The target was a Lactobacillaceae protein annotated as "twin-arginine translocation pathway signal", possibly a single domain of it: MADEQNALVLYFSWSGNTKRAAQQVQRLSGADIEEIQPVVPYSSDYQAAGKRAEGEKDQAIHPEIRPLTSDLTAYDVIYVGFPTWWYQPPMIIHSLFEQNDFKGKRIIPFVTSASSSVTDSVPVLQQLATAAGAELEQGFTANKPRIIEKYFK

The starting binder was a nanobody: EVKLVESGGGLVQPGGSLRLSCAASGGSFRFYLMGWYRQTPGKQRDLVADILYDGTSNYGDSVKGRFTISRDNTKNTVYLQMNSLKPEDTAVYYCARFPWSYDYNPDDEYNYWGQGTQVTVSS

Here is the predicted structure of the unmutated complex.
Amino acid sequence: MADEQNALVLYFSWSGNTKRAAQQVQRLSGADIEEIQPVVPYSSDYQAAGKRAEGEKDQAIHPEIRPLTSDLTAYDVIYVGFPTWWYQPPMIIHSLFEQNDFKGKRIIPFVTSASSSVTDSVPVLQQLATAAGAELEQGFTANKPRIIEKYFK
Amino acid sequence: EVKLVESGGGLVQPGGSLRLSCAASGGSFRFYLMGWYRQTPGKQRDLVADILYDGTSNYGDSVKGRFTISRDNTKNTVYLQMNSLKPEDTAVYYCARFPWSYDYNPDDEYNYWGQGTQVTVSS
């Protein structure tokens, strides 16, 4: 009974639309929620943030995140939310898996993307989940509230 | 205002080739994902191909091996080379621009579309 449905939403959002999606996932799942916070915040300027994101991708730079306040040992299911950056998860998602222990967790990604669902990010997410000893589950697109609702129906 | 202007469409016989061009206005071209979509009457727009600033590309399954997307960041232009054309490729082809981050409102403040160019493959 205890812990069978204990879930946490971890999300990264730059412009706030993934944050709104994460809040909907929280409401529908009953999960706890926490924002992934980089130690050095991304600029709100489109070009400056884009240049940093490009550099992180091209140089495999994993920006440090602040310690999570949530105790991961209390959760079996982790929803991981982020926007697609340059066909893949933002490099900060690598930092999430590297700085925290996800062994034995079920990982459910929810991702905003242009033309495809979560599939652009699957190769990277599978690599991260495998290295962490976690199970990557099929996630869902977070582009629109109705798509999110369909996942939880 | 951002404008995407397609050109290069037309009528071609099966097995033929066409090259589409899309000229983009507005700043920061390299910080956008550019793509080509197509639509037949009564159907949704389908991805044909899209491309990052560095040439990394995705293709729809039905065009893989026959179509090639490319971009020239100095000319703010994206291209679609279409070879071995089939009647099934008949559609309106749209140039599209998407932000590097998909942390956007689905009501399209970040996405832009051209007006489309007709491609007709017919004997």
């Amino acid at each position: 009974m205890a812990d069978e449905q204990n879930a946490l939403v971890l999300y990264f959002s730059w412009s706030g639309n993934t944050k709104r999606a994460a809040q909907q996932v929280q409401r529908l799942s009953g999960a706890d929620i926490e924002e992934i916070q980089p130690v050095v915040p991304y600029s709100s300027d489109y070009q400056a943030a884009g240049k940093r994101a490009e550099g992180e991708k091209d140089q495999a730079i994993h920006p440090e995140i602040r310690p999570l306040t949530s105790d991961l040992t209390a959760y079996d299911v982790i929803y991981v939310g982020f926007p697609t950056w340059w066909y893949q998860p933002p490099m900060i998602i690598h930092s999430l898996f590297e700085q925290n222990d996800f062994k034995g967790k079920r990982i459910i990604p929810f991702v905003t993307s242009a033309s495809s669902s979560v599939t652009d990010s699957v190769p990277v997410l599978q690599q991260l989940a495998t290295a962490a000893g976690a199970e990557l589950e099929q996630g869902f697109t977070a582009n629109k509230p109705r798509i999110i609702e369909k996942y939880f129906k | 205002e951002v404008k995407l202007v397609e050109s290069g469409g037309g009528l071609v016989q099966p097995g033929g080739s066409l090259r589409l061009s899309c000229a983009a206005s507005g700043g920061s071209f390299r910080f956008y994902l550019m793509g080509w979509y197509r639509q037949t009457p009564g159907k949704q727009r389908d991805l044909v191909a899209d491309i990052l600033y560095d040439g990394t590309s995705n293709y729809g399954d039905s065009v893989k091996g026959r179509f090639t997307i490319s971009r020239d960041n100095t000319k703010n232009t994206v291209y679609l080379q279409m070879n071995s054309l089939k009647p099934e490729d008949t559609a309106v082809y749209y140039c599209a621009r998407f932000p590097w981050s998909y942390d956007y409102n689905p009501d399209d403040e970040y996405n832009y579309w051209g007006q489309g160019t007709q491609v007709t493959v017919s004997s």

The site comprised a target loop and helix start from Ser13 to Thr18, a helical face from Tyr46 to Asp58, the aromatic run Trp85, Trp86 and Tyr87, and a serine-rich stretch around Ala114. Both chains are numbered sequentially, not by an antibody scheme. All structures and outcomes here were predicted computationally, and none was tested experimentally.

## Mutant 1: positions 103 and 110

The first mutant put glutamate in place of Asp103 and glycine in place of Tyr110, both in the binder's CDR3. Asp103 had hydrogen-bonded to the target backbone from Trp14 to Thr18, while Tyr110 had no stable contact.

Predicted affinity hardly moved, so the starting design stayed. Glu103 kept those backbone bonds, suggesting that this loop could cradle either carboxylate.

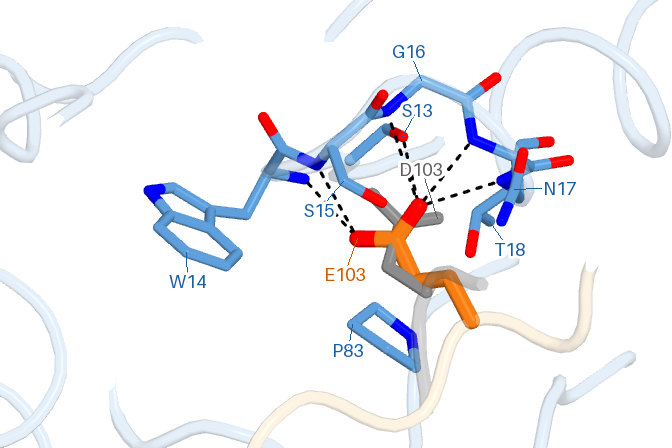
Glutamate (orange) in place of Asp103 (gray), with target Ser13 to Thr18 and Pro83 (blue). In every panel, a dashed line is a polar contact in that particular model; some don't hold up in repeat predictions, and the text doesn't count them.

## Mutant 2: position 52

Next came isoleucine in place of Leu52, a CDR2 residue resting against the target's Trp86 and Tyr87.

The mutation was expected to enhance affinity and was carried forward. Ile52 touched the same rings, and its neighbour Tyr53 gained packing against target Asp58. The different branching may have settled the loop, though the contacts offered no clear explanation.

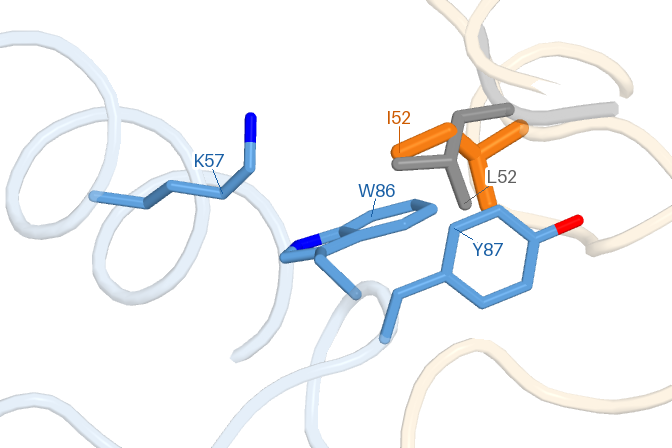
Isoleucine in place of Leu52, with target Lys57, Trp86 and Tyr87.

## Mutant 3: positions 31 and 102

This mutant carried leucine in place of Phe31 in CDR1 and serine in place of Tyr102 in CDR3. Phe31 had lain against target Gln47, Gly50 and Lys51, and Tyr102 against Ser113 and Ala114.

Expected to enhance affinity, it became the best design so far. Leu31 also reached target Trp86, and Ser102 added side-chain hydrogen bonds to target Thr112 and the Thr84 backbone. A small hydroxyl side chain plausibly suited this polar spot, but neither mutation was tested alone.

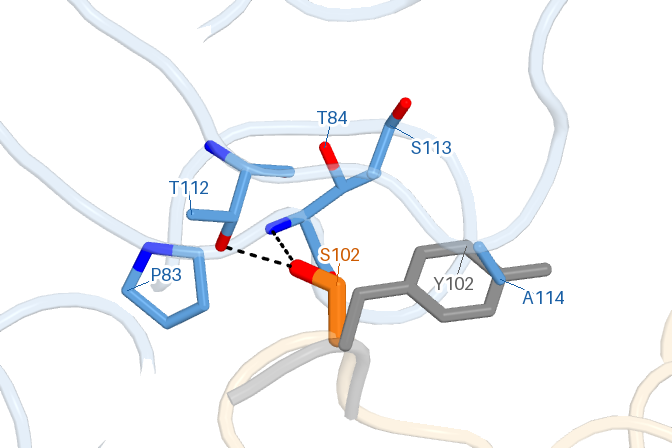
Serine in place of Tyr102, with target Thr84 and Thr112 to Ala114.

## Mutant 4: positions 31 and 99

Tyrosine went in place of Leu31, which had touched the target helix and Trp86, and leucine in place of Pro99, which had touched target Tyr46.

No real change in affinity was expected, and neither was kept. Both new residues packed against Tyr46, while binder Trp100 lost some contact there and gained a backbone bond to target Trp86. Gains and losses may have cancelled.

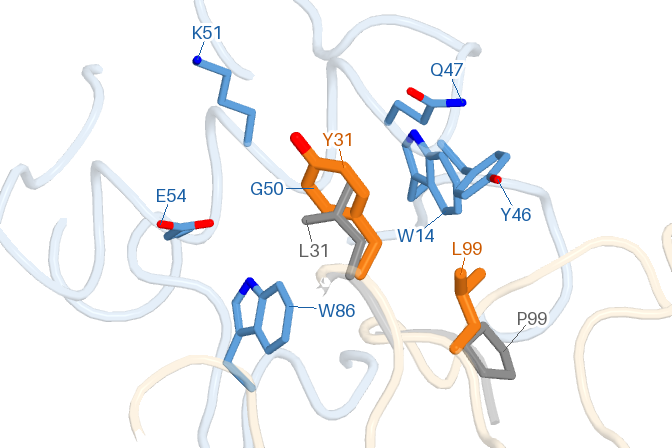
Tyrosine in place of Leu31 and leucine in place of Pro99, with target Tyr46, Gln47 and Trp86.

## Mutant 5: positions 31 and 111

Tyrosine in place of the helix-facing Leu31 returned, now with phenylalanine in place of Asn111, a CDR3 residue with no lasting target contact.

This pair was expected to enhance affinity, and both joined the best design so far. Tyr31 preserved leucine's contacts, Phe111 reached target Ala114, and binder Asp50 and Phe98 gained contacts with target Ser115. Fuller coverage of that loop probably helped, although tyrosine's share remained unresolved.

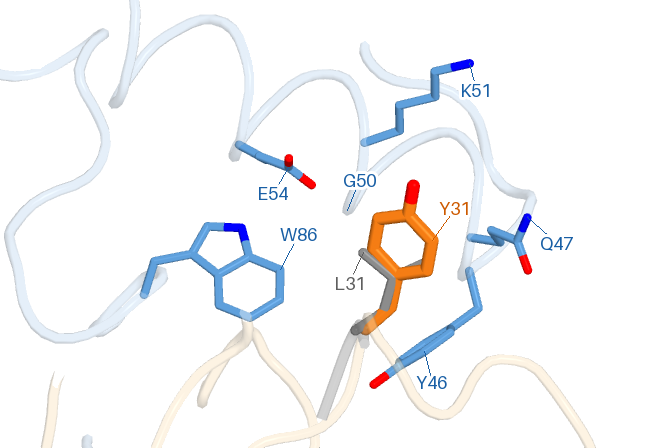
Tyrosine in place of Leu31, with target Gln47, Gly50, Lys51 and Trp86.

## Mutant 6: positions 30 and 53

Here alanine stood in place of Arg30 and threonine in place of Tyr53. Arg30 had formed a salt bridge with target Glu54; Tyr53 had packed against Glu54, Asp58 and Trp86 and hydrogen-bonded to Lys57 and Asp58.

The combination was expected to reduce affinity and was dropped. The salt bridge vanished, and Thr53 only grazed the target. Both side chains seemed too short to engage the helix.

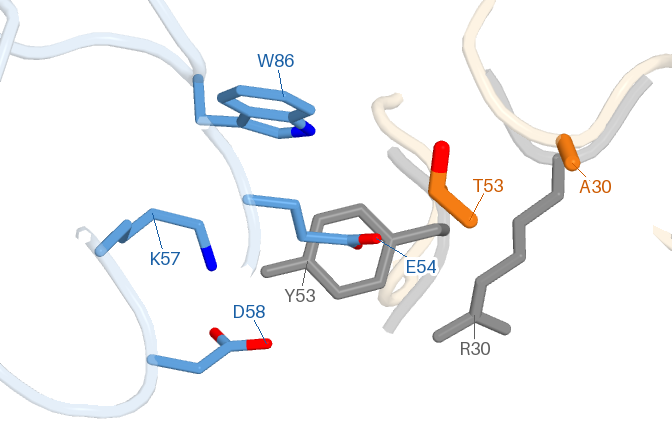
Alanine in place of Arg30 and threonine in place of Tyr53, with target Glu54, Lys57, Asp58 and Trp86.

## Mutant 7: positions 51 and 102

Serine in place of Ile51 accompanied glutamate in place of Ser102. Ile51 had bonded to target Tyr87 through its backbone, and Ser102 to target Thr84 and Thr112.

Reduced affinity was predicted, so both were discarded. Ser51 kept its bond, whereas Glu102 gave up Thr112 for bonds to target Ser116 and the Ala114 backbone. Glutamate may have fitted poorly, or losing isoleucine may have loosened the nanobody's own packing.

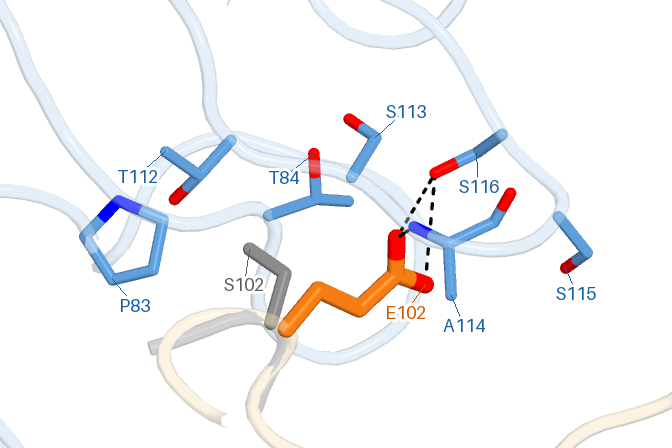
Glutamate in place of Ser102, with target Thr84 and Thr112 to Ser116.

## Mutant 8: positions 31 and 99

Tryptophan was put in place of both Tyr31, which had lain along the target helix and Trp86, and Pro99, which had met target Tyr46.

This was expected to reduce affinity greatly and was not retained. The binder could not be placed reliably, leaving its contacts unknown. Two bulky rings may have crowded the helix.

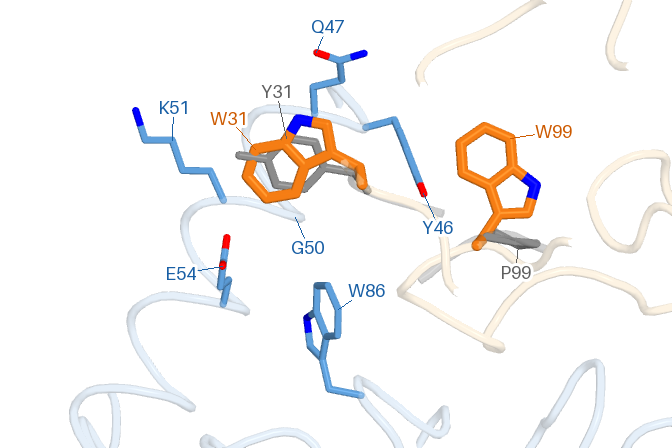
Tryptophan in place of Tyr31 and Pro99, with target Tyr46, Gln47, Lys51 and Trp86.

## Mutant 9: positions 53 and 111

The mutations were methionine in place of Tyr53, the partner of target Lys57 and Asp58, and isoleucine in place of Phe111, which had covered target Ala114.

Together they were expected to reduce affinity, and were set aside. Met53 touched only target Trp86, and Ile111 made no stable contact. Losing either tyrosine's hydrogen bonds or phenylalanine's reach could have been responsible.

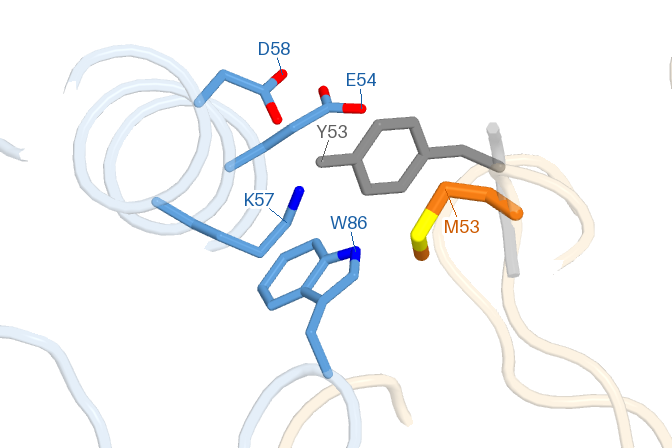
Methionine in place of Tyr53, with target Glu54, Lys57, Asp58 and Trp86.

## Mutant 10: positions 56 and 110

Tryptophan went in place of both Thr56, in CDR2 against target Tyr87, and Tyr110, which by now touched target Tyr46.

A large reduction in affinity was expected, and the best design so far stood. Each tryptophan kept its predecessor's partner, while binder Asp50 lost a backbone bond to Tyr87. Such modest changes did not explain so large a drop.

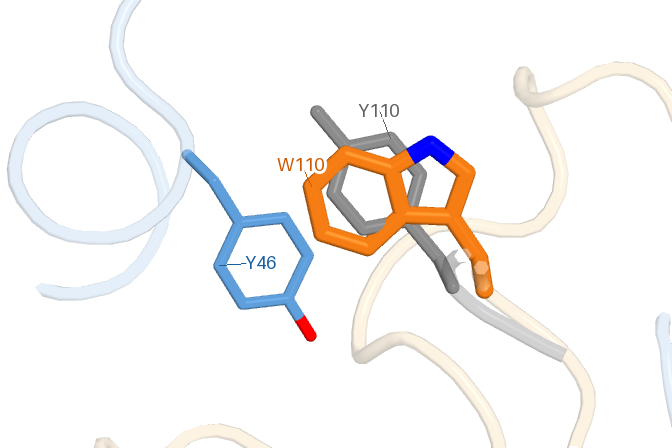
Tryptophan in place of Tyr110, with target Tyr46.

## Mutant 11: position 53

The sole mutation was aspartate in place of Tyr53, which had spanned target Glu54, Lys57, Asp58 and Trp86.

It was expected to reduce affinity, so tyrosine stayed. Asp53 still touched Trp86 but lost the hydrogen bonds and brought a negative charge near Glu54. Repulsion probably compounded the loss of contacts also seen with threonine and methionine.

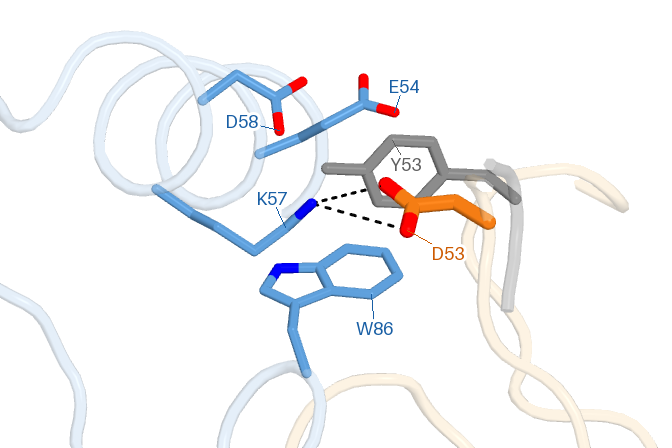
Aspartate in place of Tyr53, with target Glu54, Lys57, Asp58 and Trp86.

## Mutant 12: positions 57 and 58

CDR2 received alanine in place of Ser57, which had brushed target Tyr87, and arginine in place of Asn58, which had hydrogen-bonded to target Ser117.

Affinity was expected to stay about level, and neither was adopted. Ala57 remained peripheral, while Arg58 traded the bond for packing against Tyr87, apparently an even exchange.

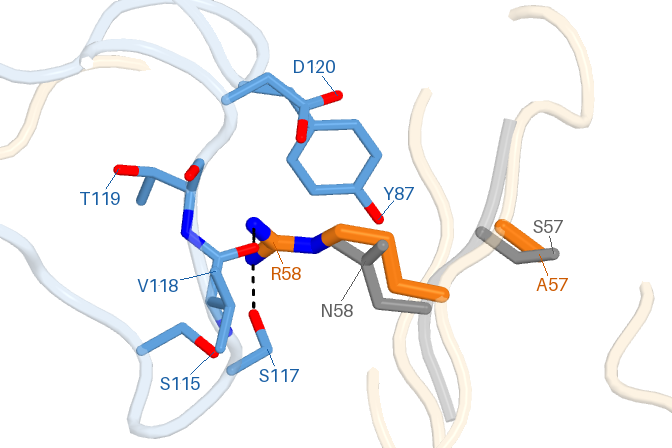
Alanine in place of Ser57 and arginine in place of Asn58, with target Tyr87 and Ser117.

## Mutant 13: positions 56 and 111

Tryptophan in place of Thr56 was paired with valine in place of Phe111. The old residues had touched target Tyr87 and Ala114, respectively.

The mutant was expected to reduce affinity and went no further. Trp56 still met Tyr87, but Val111, like isoleucine earlier, lost Ala114. That loss may have mattered, though both mutants containing Trp56 also fared poorly.

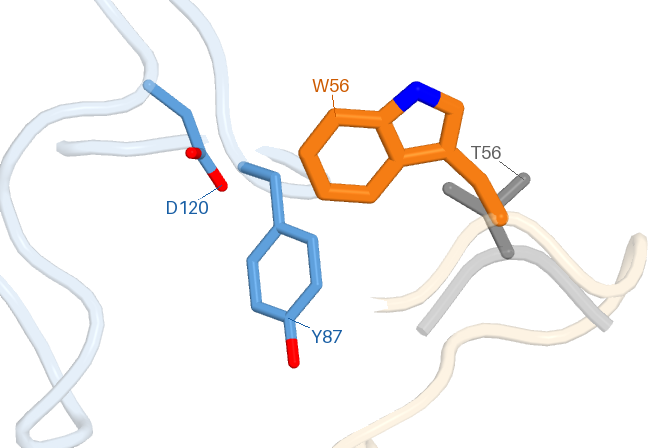
Tryptophan in place of Thr56, with target Tyr87 and Asp120.

## Mutant 14: positions 30 and 56

This mutant had tyrosine in place of Arg30, the salt-bridge partner of target Glu54, and methionine in place of Thr56, beside target Tyr87.

Predicted affinity was essentially unchanged, and the best design so far remained. Tyr30 hydrogen-bonded to Glu54 and lay against it, perhaps compensating for the salt bridge, while Met56 maintained the Tyr87 contact.

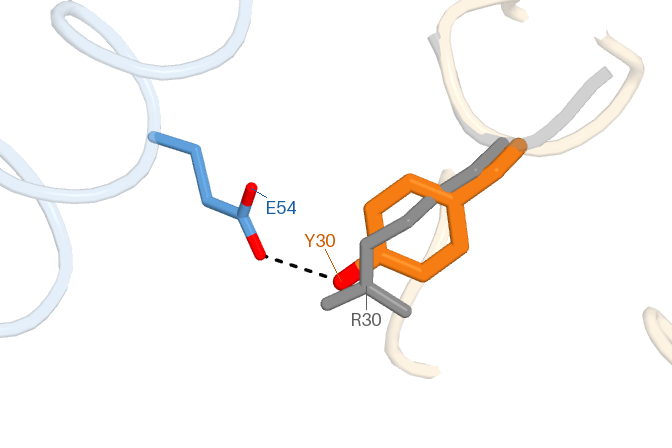
Tyrosine in place of Arg30, with target Glu54.

## Mutant 15: position 100

Alanine was put in place of Trp100, whose CDR3 side chain had sat among target Tyr46, Ala49, Gly50, Ala53, Trp85 and Trp86.

The mutation was expected to reduce affinity sharply and was rejected. No trustworthy bound arrangement emerged. The indole probably anchored the binder between helix and aromatic loop, a space that a methyl group could not fill.

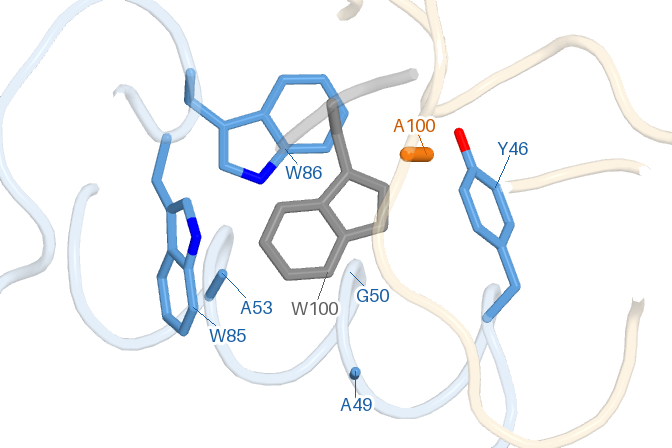
Alanine in place of Trp100, overlaid on the earlier design's pose, with target Tyr46, Ala49, Gly50, Ala53, Trp85 and Trp86.

## Mutant 16: position 32

In CDR1, glycine went in place of Tyr32, which had leaned against target Tyr46.

Much lower affinity was predicted, and tyrosine was retained. Gly32 only skimmed target Tyr46 and Trp86, and binder Ser28 lost its bond to target Gln47. Lost aromatic packing and a more flexible loop were both plausible causes.

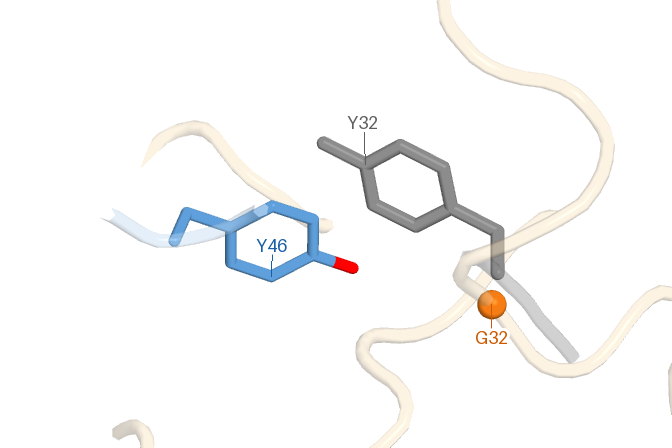
Glycine in place of Tyr32, with target Tyr46.

## The final design and the target's preferences

Mutant 5 was best overall, with tyrosine in place of Phe31, isoleucine in place of Leu52, serine in place of Tyr102 and phenylalanine in place of Asn111. Together these were expected to enhance affinity greatly over the start, and the interface was modelled confidently.

Its sequence was: EVKLVESGGGLVQPGGSLRLSCAASGGSFRYYLMGWYRQTPGKQRDLVADIIYDGTSNYGDSVKGRFTISRDNTKNTVYLQMNSLKPEDTAVYYCARFPWSSDYNPDDEYFYWGQGTQVTVSS

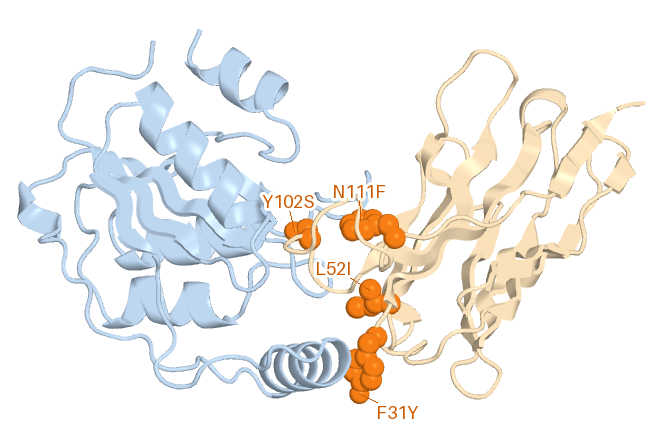
The final complex, with the target pale blue, the binder pale orange and the changed side chains as orange spheres.

The predictions favored an aromatic core on the binder: Trp100 between the target's helix and tryptophans, Tyr32 against target Tyr46, and Tyr53 bonding to target Lys57 and Asp58. They also favored isoleucine at binder position 52 and, with less certain individual credit, tyrosine at 31, serine at 102 and phenylalanine at 111. Either acidic side chain at 103 appeared to suit the target's Ser13 loop, and binder positions 30, 57 and 58 tolerated some variety. The predictions argued against shrinking the core aromatics, placing negative charge at 53, and adding pairs of tryptophans at 31 and 99 or at 56 and 110.